# Mutating a minibinder against the UPF0125 protein AUP74_00193

The target is the UPF0125 protein AUP74_00193 from Gammaproteobacteria.

Target sequence: MTDIKTIEVEVVYALPHEQRLIKLLVKPGTTAKEALVRSGIPEEYEEVDAETARMGIFGQSLGTKGLATADQYVLQPGDRVEVYRPLIADPKEARKQRAEKARRQAQQKEG

Starting binder sequence: SSEAAKIVDELGLTIEDLKEIHEKFSDLFDERIERLESEGDEEAAFVAKYRRGDFFLLMQFLFQYLMEQ

The predicted pose of the binder on its target:
């Protein structure tokens, strides 16, 4: 018997050139992590791992500022789980690499 | 979005600038949501929450754009 009431939620994964938005009907009590798994996004995008993905609800990162972690946050009707792409490990290192690359290119093009 | 990335490049915005922008607008969204909830306007509060989410998704895109440069 599957006459369980459901709530509608969304899961979105924002890419540089598109957004992948999945609408789901889930049971009351479903967590954000479970919704991510149900969305199929981890299967579609190999860089997204449901066990480690960072995610938020309406711009608030789960597991921060007193919010439950993704495996503990119980979804409310209308919630949107926002899956964050894994970042380069250190933004400072990324900036240093860009600066170094720019210096090398400027030196090669010196006329 | 690509339009926002063009603006970031044109203005020379840095990761630190994006962090400040994120914090500032997050505070403004939170104040607005809190006020709307205290007034009992749940529909407007929900819309504001959804828009806060859209804003943060844009900020995530811009952070990654700059990190990948």
């Amino acid at each position: 018997m599957t006459d369980i009431k459901t709530i509608e939620v969304e899961v979105v994964y924002a890419l540089p050139h598109e957004q992948r938005l999945i609408k789901l009907l889930v049971k009351p009590g479903t967590t954000a992590k479970e919704a991510l798994v149900r969305s199929g996004i981890p299967e579609e995008y190999e860089e997204v791992d449901a066990e480690t993905a960072r995610m938020g609800i309406f711009g608030q990162s789960l597991g921060t500022k007193g919010l439950a972690t993704a495996d503990q946050y119980v979804l409310q009707p209308g919630d949107r789980v926002e899956v964050y792409r894994p970042l380069i490990a250190d933004p400072k290192e990324a900036r240093k690499q860009r600066a170094e690359k720019a210096r090398r290119q400027a030196q090669q093009k010196e006329g | 979005s690509s339009e926002a990335a063009k603006i970031v490049d044109e203005l020379g915005l840095t990761i630190e600038d994006l962090k400040e922008i994120h914090e500032k607008f997050s505070d403004l969204f939170d104040e607005r949501i809190e006020r709307l909830e205290s007034e009992g306007d749940e529909e407007a509060a929900f819309v504001a929450k959804y828009r806060r989410g859209d804003f943060f998704l844009l900020m995530q895109f811009l952070f990654q754009y700059l990190m990948e440069q």

All structures and mutational effects described here come from computation, and none has been measured in an experiment.

## 1. G53S/F61M

In the binder's third helix, Gly53 lightly brushes target Phe58, Gly59, Arg80 and Glu82, while Phe61 rests on target Pro16. With both mutated, the modelled interaction gets much weaker, and no reliable binding arrangement emerges. There may be little room for a side chain at position 53, though either mutation could be responsible.

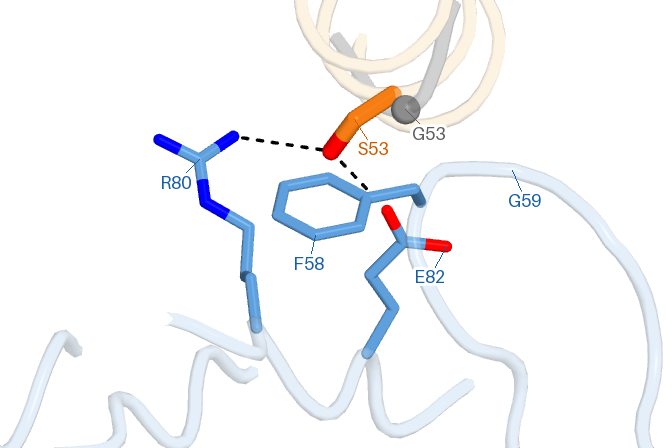
G53S with the old side chain in gray, the new one in orange, and target Phe58, Gly59, Arg80 and Glu82 in blue. Each close-up shows one of several predicted models, with close polar atoms joined by dashes; only those that persist from model to model count as bonds in the text.

## 2. Q64A/E68W

Binder Gln64 hydrogen-bonds to the backbone of target Arg85 and touches target Leu87; binder Glu68 forms a salt bridge with the same arginine. The modelled interaction is essentially unchanged, so the starting design stays. Ala64 only grazes the target, Trp68 lies against target Ile88 and Ala89, and binder Gln60 gains a hydrogen bond to target Arg54. Binder Met67 loses touch with target Leu87. Gains and losses plausibly cancel.

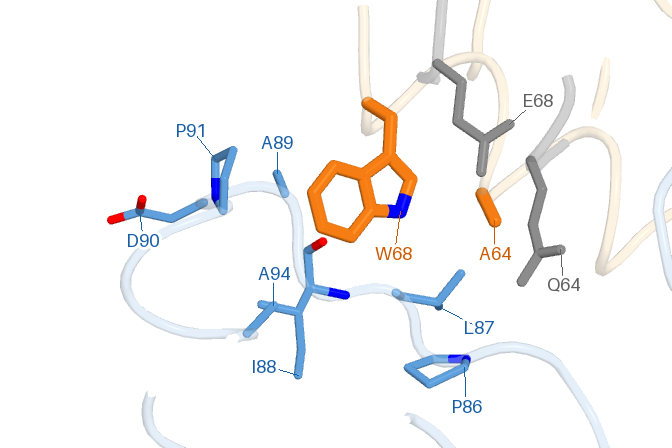
Q64A/E68W beside target Pro86, Leu87, Ile88 and Ala89.

## 3. Y50E/Q64G

Binder Tyr50 packs against target Phe58 and hydrogen-bonds to target Glu10 and Arg80, while Gln64 holds the backbone of target Arg85. This pair greatly weakens the modelled interaction, leaving the binder's placement uncertain. Glutamate may be repelled by target Glu10, and glycine may loosen the helix.

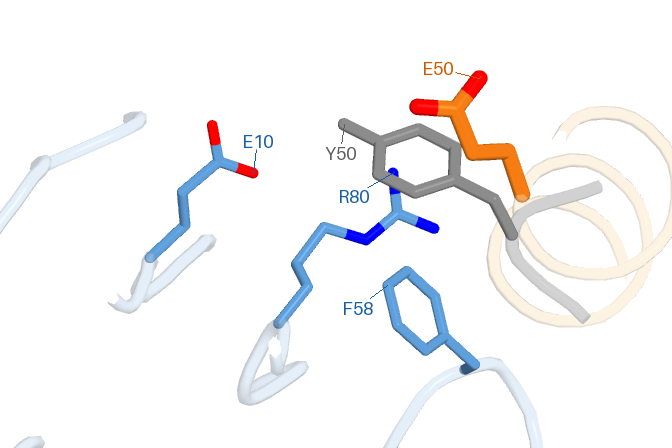
Y50E with target Glu10, Phe58 and Arg80.

## 4. F56G/F63M

Binder Phe56 lies against target Gly59 and Tyr84, whereas Phe63 has no consistent target contact. The modelled interaction gets stronger, making this mutant the best design so far. Neither new residue steadily touches the target, but binder Gln60 gains a hydrogen bond to target Arg54. Removing a bulky ring may let the helix settle differently, although the contacts do not establish this.

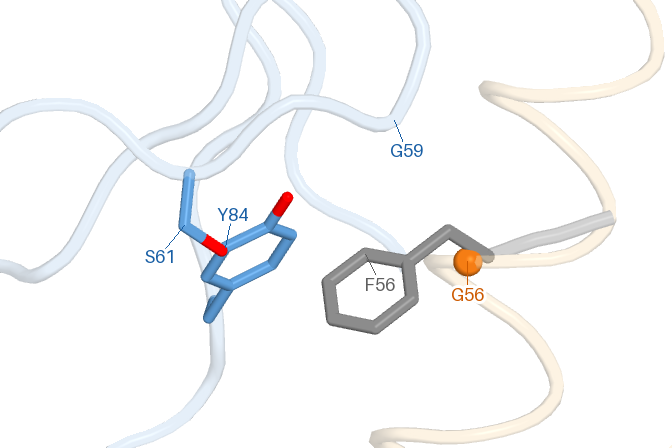
F56G near target Gly59, Ser61 and Tyr84.

## 5. L57K/Q64L

Binder Leu57 now packs against target Glu82 and Tyr84, and Gln64 hydrogen-bonds to the backbone of target Pro86. The result is a much weaker modelled interaction, with no dependable structure of the complex. Lysine might seem a natural partner for target Glu82, but partly burying a charge can cost more than a salt bridge returns. Leu64 also lacks a hydrogen-bonding side chain.

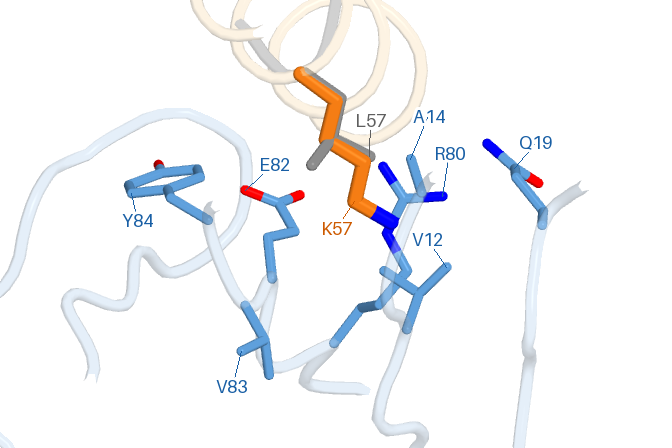
L57K, overlaid on the earlier design's pose, near target Val12, Ala14, Glu82 and Tyr84.

## 6. F46M/Y50W

Binder Phe46 and Tyr50 both touch target Phe58, and the tyrosine also hydrogen-bonds to target Glu10 and Arg80. Here the modelled interaction weakens sharply. Both replacements still reach target Phe58, but Trp50 loses the hydrogen bonds and the packing against target Arg80. The larger indole ring may fit poorly beside these charged residues.

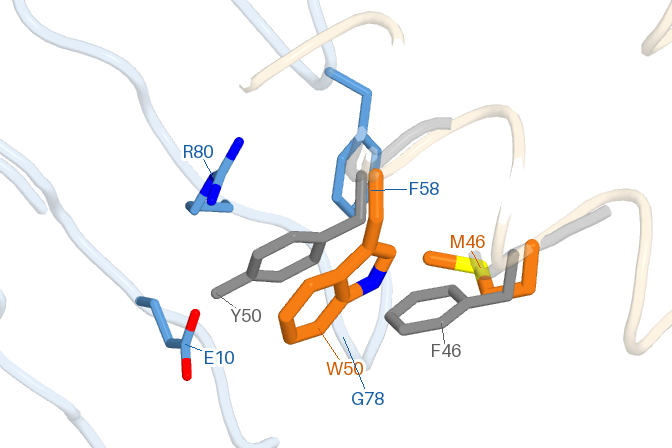
F46M/Y50W with target Glu10, Phe58, Gly78 and Arg80.

## 7. Y50W/L57Y

Larger side chains replace binder Tyr50, which contacts target Glu10, Phe58 and Arg80, and binder Leu57, which contacts target Glu82 and Tyr84. The modelled interaction becomes far weaker, and the binder cannot be placed with confidence. Y50W is shared with the previous mutant, making it a suspect, but a rigid ring at position 57 could add crowding.

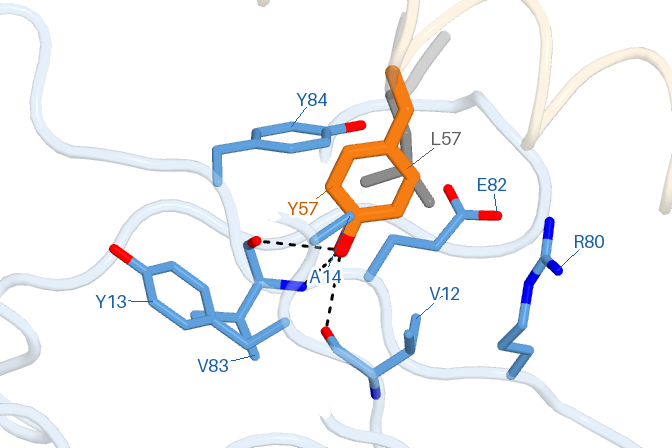
L57Y among target Val12, Ala14, Glu82 and Tyr84.

## 8. K49Y/R52L/Q60L

Binder Lys49 leans on target Phe58, whose backbone accepts a hydrogen bond from binder Arg52. Binder Gln60 hydrogen-bonds to target Arg54 and touches target Tyr84. Changing all three makes the modelled interaction much weaker and the binding geometry uncertain. Leucine side chains cannot supply either hydrogen bond, which may account for part of the loss.

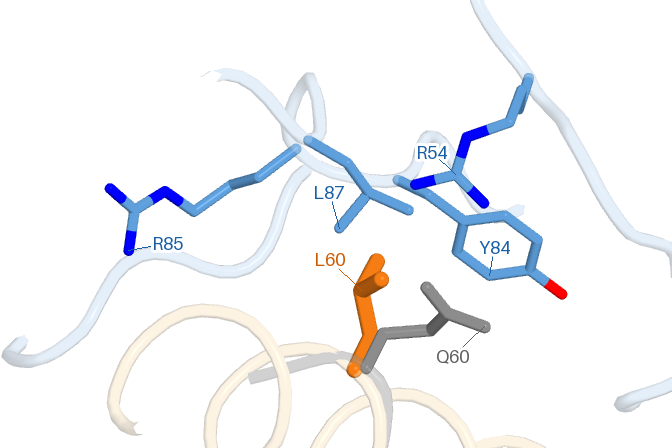
Q60L, overlaid on the earlier design's pose, with target Arg54, Tyr84, Arg85 and Leu87.

## 9. K49F/R52L/L57V

Binder Lys49 and Arg52 engage target Phe58, while Leu57 meets target Glu82 and Tyr84. A large drop in the modelled interaction follows, without a trustworthy pose. Losing arginine's hydrogen bond is again a possible cause. Valine is also shorter than leucine and less favorable in a helix.

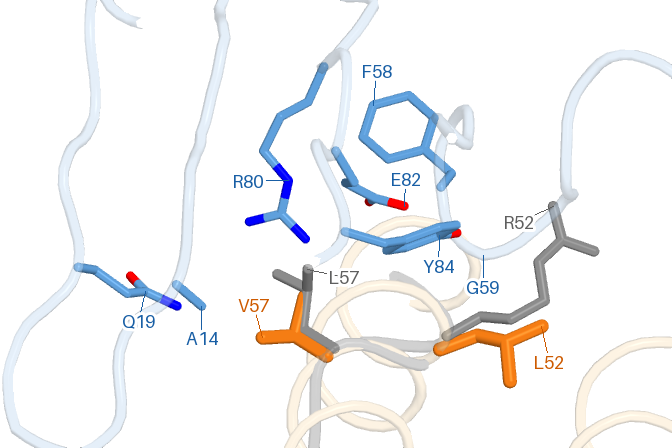
R52L/L57V, overlaid on the earlier design's pose, near target Phe58, Gly59, Glu82 and Tyr84.

## 10. L57W/M67L

Binder Leu57 sits against target Glu82 and Tyr84, and Met67 against target Leu87. The modelled interaction gets much weaker, and no clear docking arrangement remains. Tryptophan may be too bulky to fit between the helix and the target's strands, though its effect cannot be separated from that of M67L.

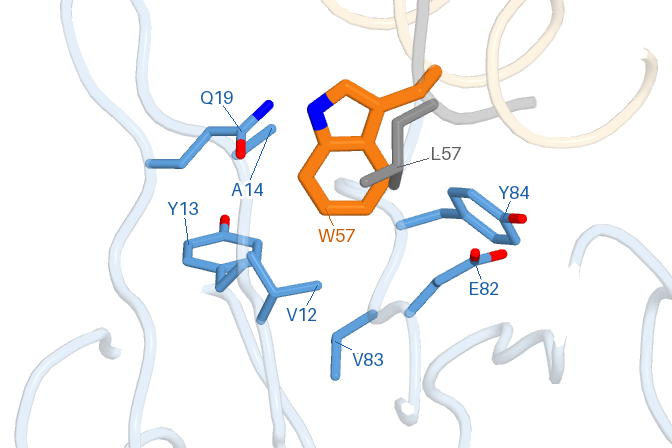
L57W beside target Val12, Ala14, Gln19, Glu82 and Tyr84.

## 11. G53Y/D54Y

Binder Gly53 skims the target around Gly59 and Glu82, and its neighbor Asp54 forms a salt bridge with target Arg80. Two tyrosines leave the modelled interaction far weaker and the complex poorly defined. They probably force bulk into a close approach while depriving the arginine of a charged partner.

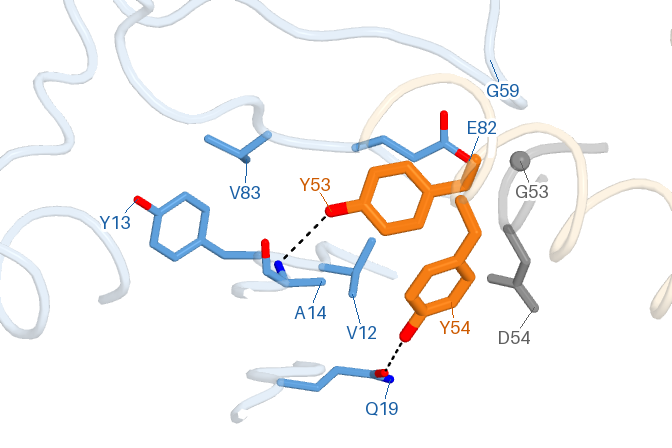
G53Y/D54Y with target Val12, Ala14, Gln19, Gly59 and Glu82.

## 12. R52K/Q60M

Binder Arg52 hydrogen-bonds to the backbone of target Phe58 and touches target Gln60. The binder's own Gln60 hydrogen-bonds to target Arg54 and rests on target Tyr84. The modelled interaction weakens greatly. Lys52 packs against target Phe58 and Gly59, and Met60 still meets target Tyr84, but both hydrogen bonds disappear. Preserving charge and approximate size is apparently not enough.

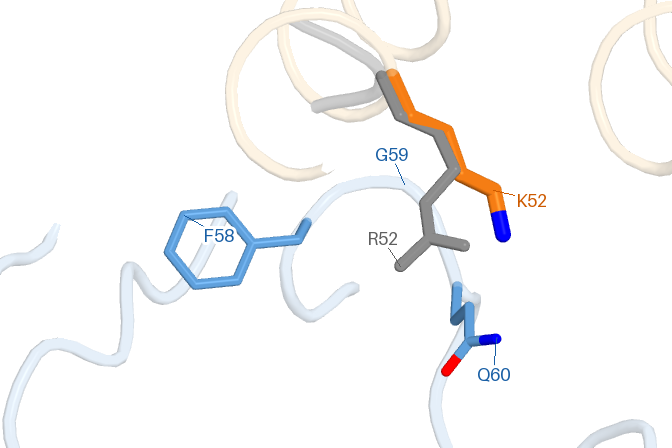
R52K next to target Phe58, Gly59 and Gln60.

## 13. F61L/E68R

Binder Phe61 touches target Pro16, and Glu68 pairs with target Arg85. This mutant strengthens the modelled interaction, and both mutations join F56G/F63M in the best design so far. Leu61 reaches target Ala14 and Leu15 as well as Pro16, while Arg68 replaces the salt bridge with a positive charge near target Arg85. A better fit of leucine may outweigh that repulsion, but neither mutation is tested alone.

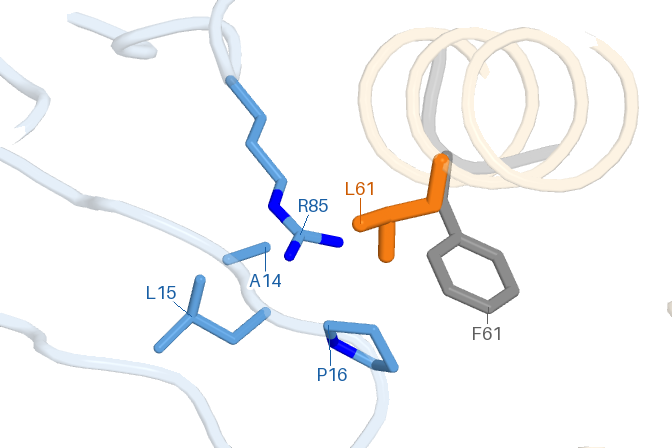
F61L with target Ala14, Leu15, Pro16 and Arg85.

## 14. R52G/L61V

Binder Arg52 holds the backbone of target Phe58, and Leu61 covers target Ala14, Leu15 and Pro16. Shortening both makes the modelled interaction much weaker, with no reliable placement. Glycine removes the hydrogen-bonding side chain, and valine may not reach across the hydrophobic patch.

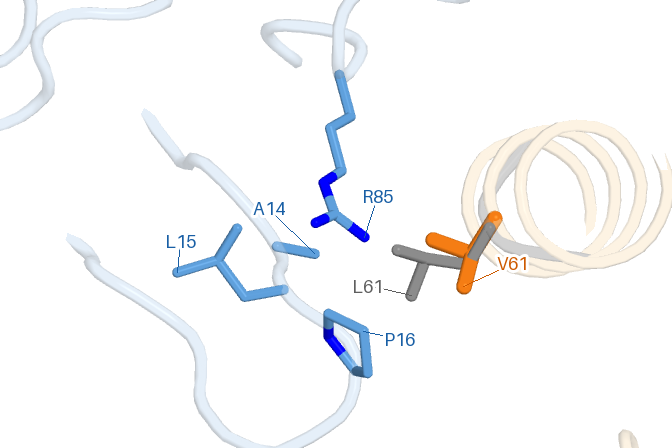
L61V, overlaid on the earlier design's pose, near target Ala14, Leu15, Pro16 and Arg85.

## 15. Y50H/L57M/Q64V

Binder Tyr50 touches target Phe58 and hydrogen-bonds to target Glu10 and Arg80. Binder Leu57 contacts target Ala14, Glu82 and Tyr84, and Gln64 hydrogen-bonds to target Arg85 and the Pro86 backbone. The modelled interaction gets stronger, so all three mutations are carried forward.

His50 keeps the contact with target Phe58 and a hydrogen bond from its own backbone to target Arg80. Met57 packs against target Val12, Ala14 and Glu82, and Val64 against target Arg85. Binder Leu61 trades target Pro16 for Arg85, while binder Arg68 now hydrogen-bonds to the target's Pro86 backbone and touches its Ala89. Flexible methionine and these shifts may together compensate for the lost side-chain hydrogen bonds.

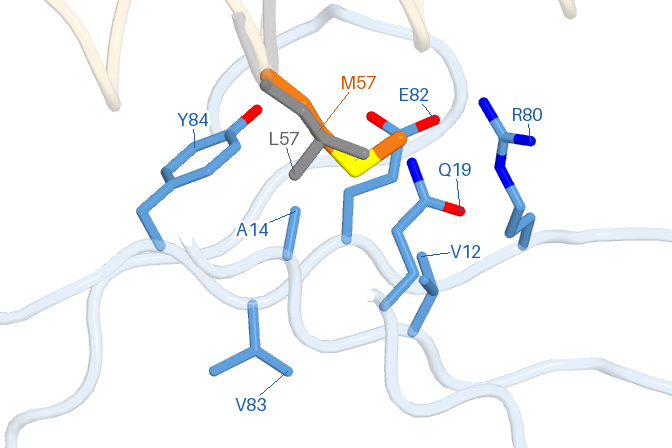
L57M among target Val12, Ala14, Glu82 and Tyr84.

## 16. D54L/R68Q

Binder Asp54 pairs with target Arg80, and Arg68 contacts target Pro86 and Ala89. With both charges removed, the modelled interaction is far weaker and the pose unresolved. The lost salt bridge is the likelier cause, since position 68 has already accommodated glutamate, tryptophan and arginine.

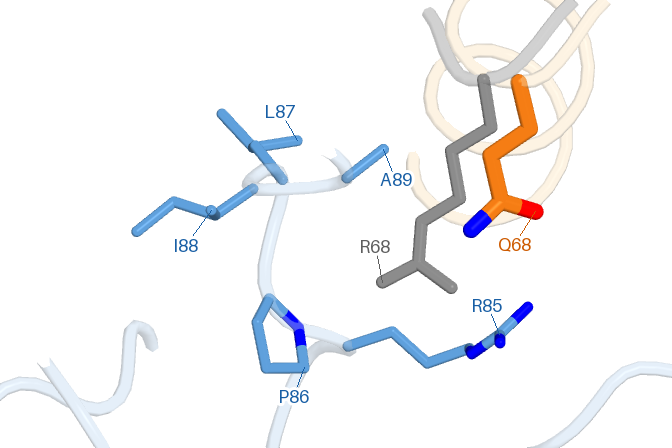
R68Q, overlaid on the earlier design's pose, beside target Arg85, Pro86 and Ala89.

## 17. F46Q/K49A/R52M

Binder Phe46, Lys49 and Arg52 all engage target Phe58. Replacing them weakens the modelled interaction sharply. Ala49 and Met52 still touch that residue, but Gln46 hardly does, and binder positions 52 and 68 lose their hydrogen bonds to the target backbone. New polar contacts from binder His22, Ser26 and Asp27 to target Gly59, Gln60 and Lys65, respectively, appear insufficient to compensate.

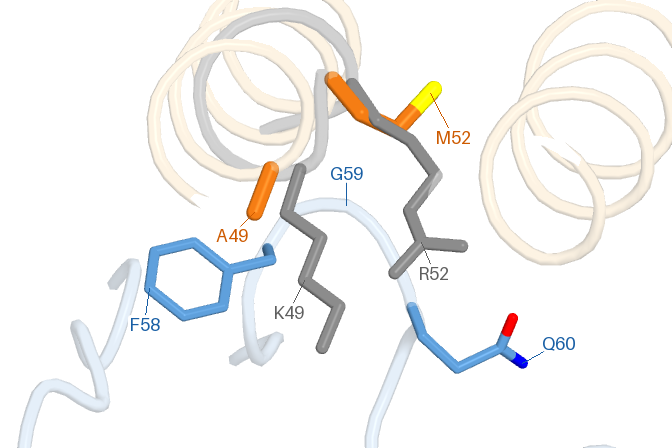
K49A/R52M with target Phe58, Gly59 and Gln60.

## 18. F46M/G56A

Binder Phe46 rests on target Phe58, and Gly56 makes no lasting target contact. The modelled interaction holds about steady, and the mutations are not kept. Met46 preserves the packing, while Ala56 touches target Gly59. This apparent tolerance of methionine points toward Y50W as the main problem in mutant 6, although the surrounding sequence differs.

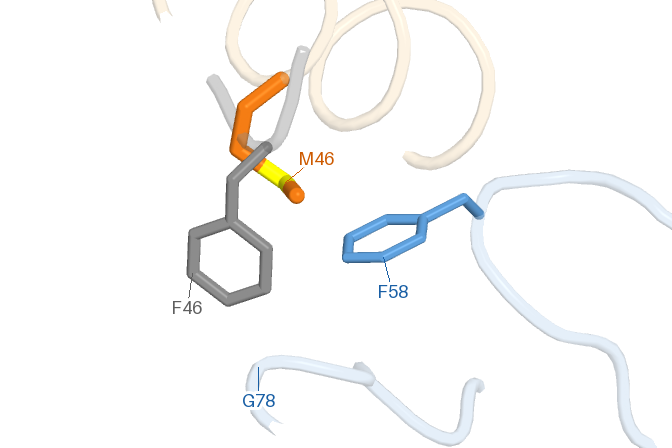
F46M near target Phe58 and Gly78.

## 19. D54M/M57F

Binder Asp54 forms the salt bridge to target Arg80, and Met57 lies across target Val12, Ala14 and Glu82. The modelled interaction gets much weaker, and the complex cannot be predicted confidently. Both loss of the acidic side chain and a rigid ring against the strands are plausible causes.

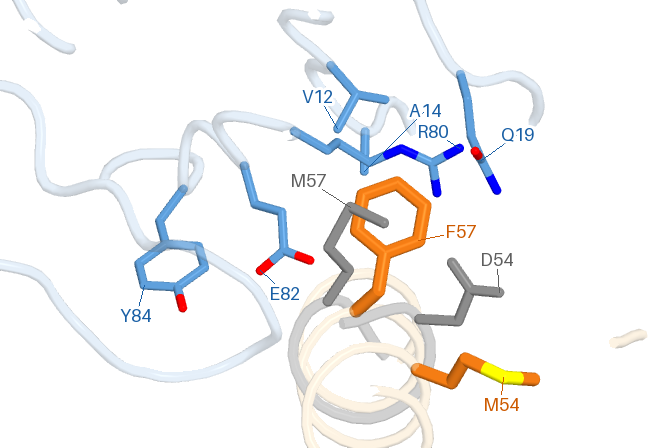
D54M/M57F with target Val12, Ala14, Arg80 and Glu82.

## What the target wants from a binder

The best design overall is mutant 15, which carries Y50H/F56G/L57M/F61L/F63M/Q64V/E68R. Its modelled interaction is much stronger than that of the starting design, and its interface is predicted with confidence.

Final binder sequence: SSEAAKIVDELGLTIEDLKEIHEKFSDLFDERIERLESEGDEEAAFVAKHRRGDFGMLMQLLMVYLMRQ

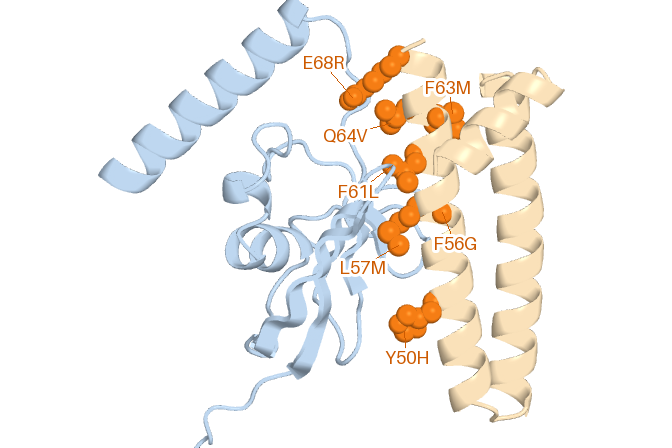
The final complex, with the target in pale blue, the binder in pale orange and side chains that differ from the start as orange spheres.

The predictions favor an interface carried by the binder's third helix, although preferences at single positions remain inferences because every mutant combines mutations. Around target Phe58, they favor a hydrophobic residue at binder position 46, Lys49 alongside it, and histidine or tyrosine at 50. Three polar contacts appear worth preserving: binder Arg52 to the backbone of target Phe58, binder Asp54 to target Arg80, and binder Gln60 to target Arg54. Every mutant that replaces one of these binder residues has a much weaker modelled interaction.

Against target Val12, Ala14 and Leu15, the predictions favor medium-sized, nonaromatic hydrophobic side chains: methionine or leucine at binder position 57 and leucine at 61. Glycine appears to suit position 53, and glycine or alanine position 56. Binder Val64, Met67 and Arg68 follow the target loop from Arg85 to Ala89, with positions 64 and 68 accepting several kinds of side chain.

The changes to avoid, according to these predictions, are tryptophan or glutamate at binder position 50, added bulk at 53, and an aromatic ring, lysine or valine at 57, along with swapping any of the three polar anchors for a hydrophobic residue.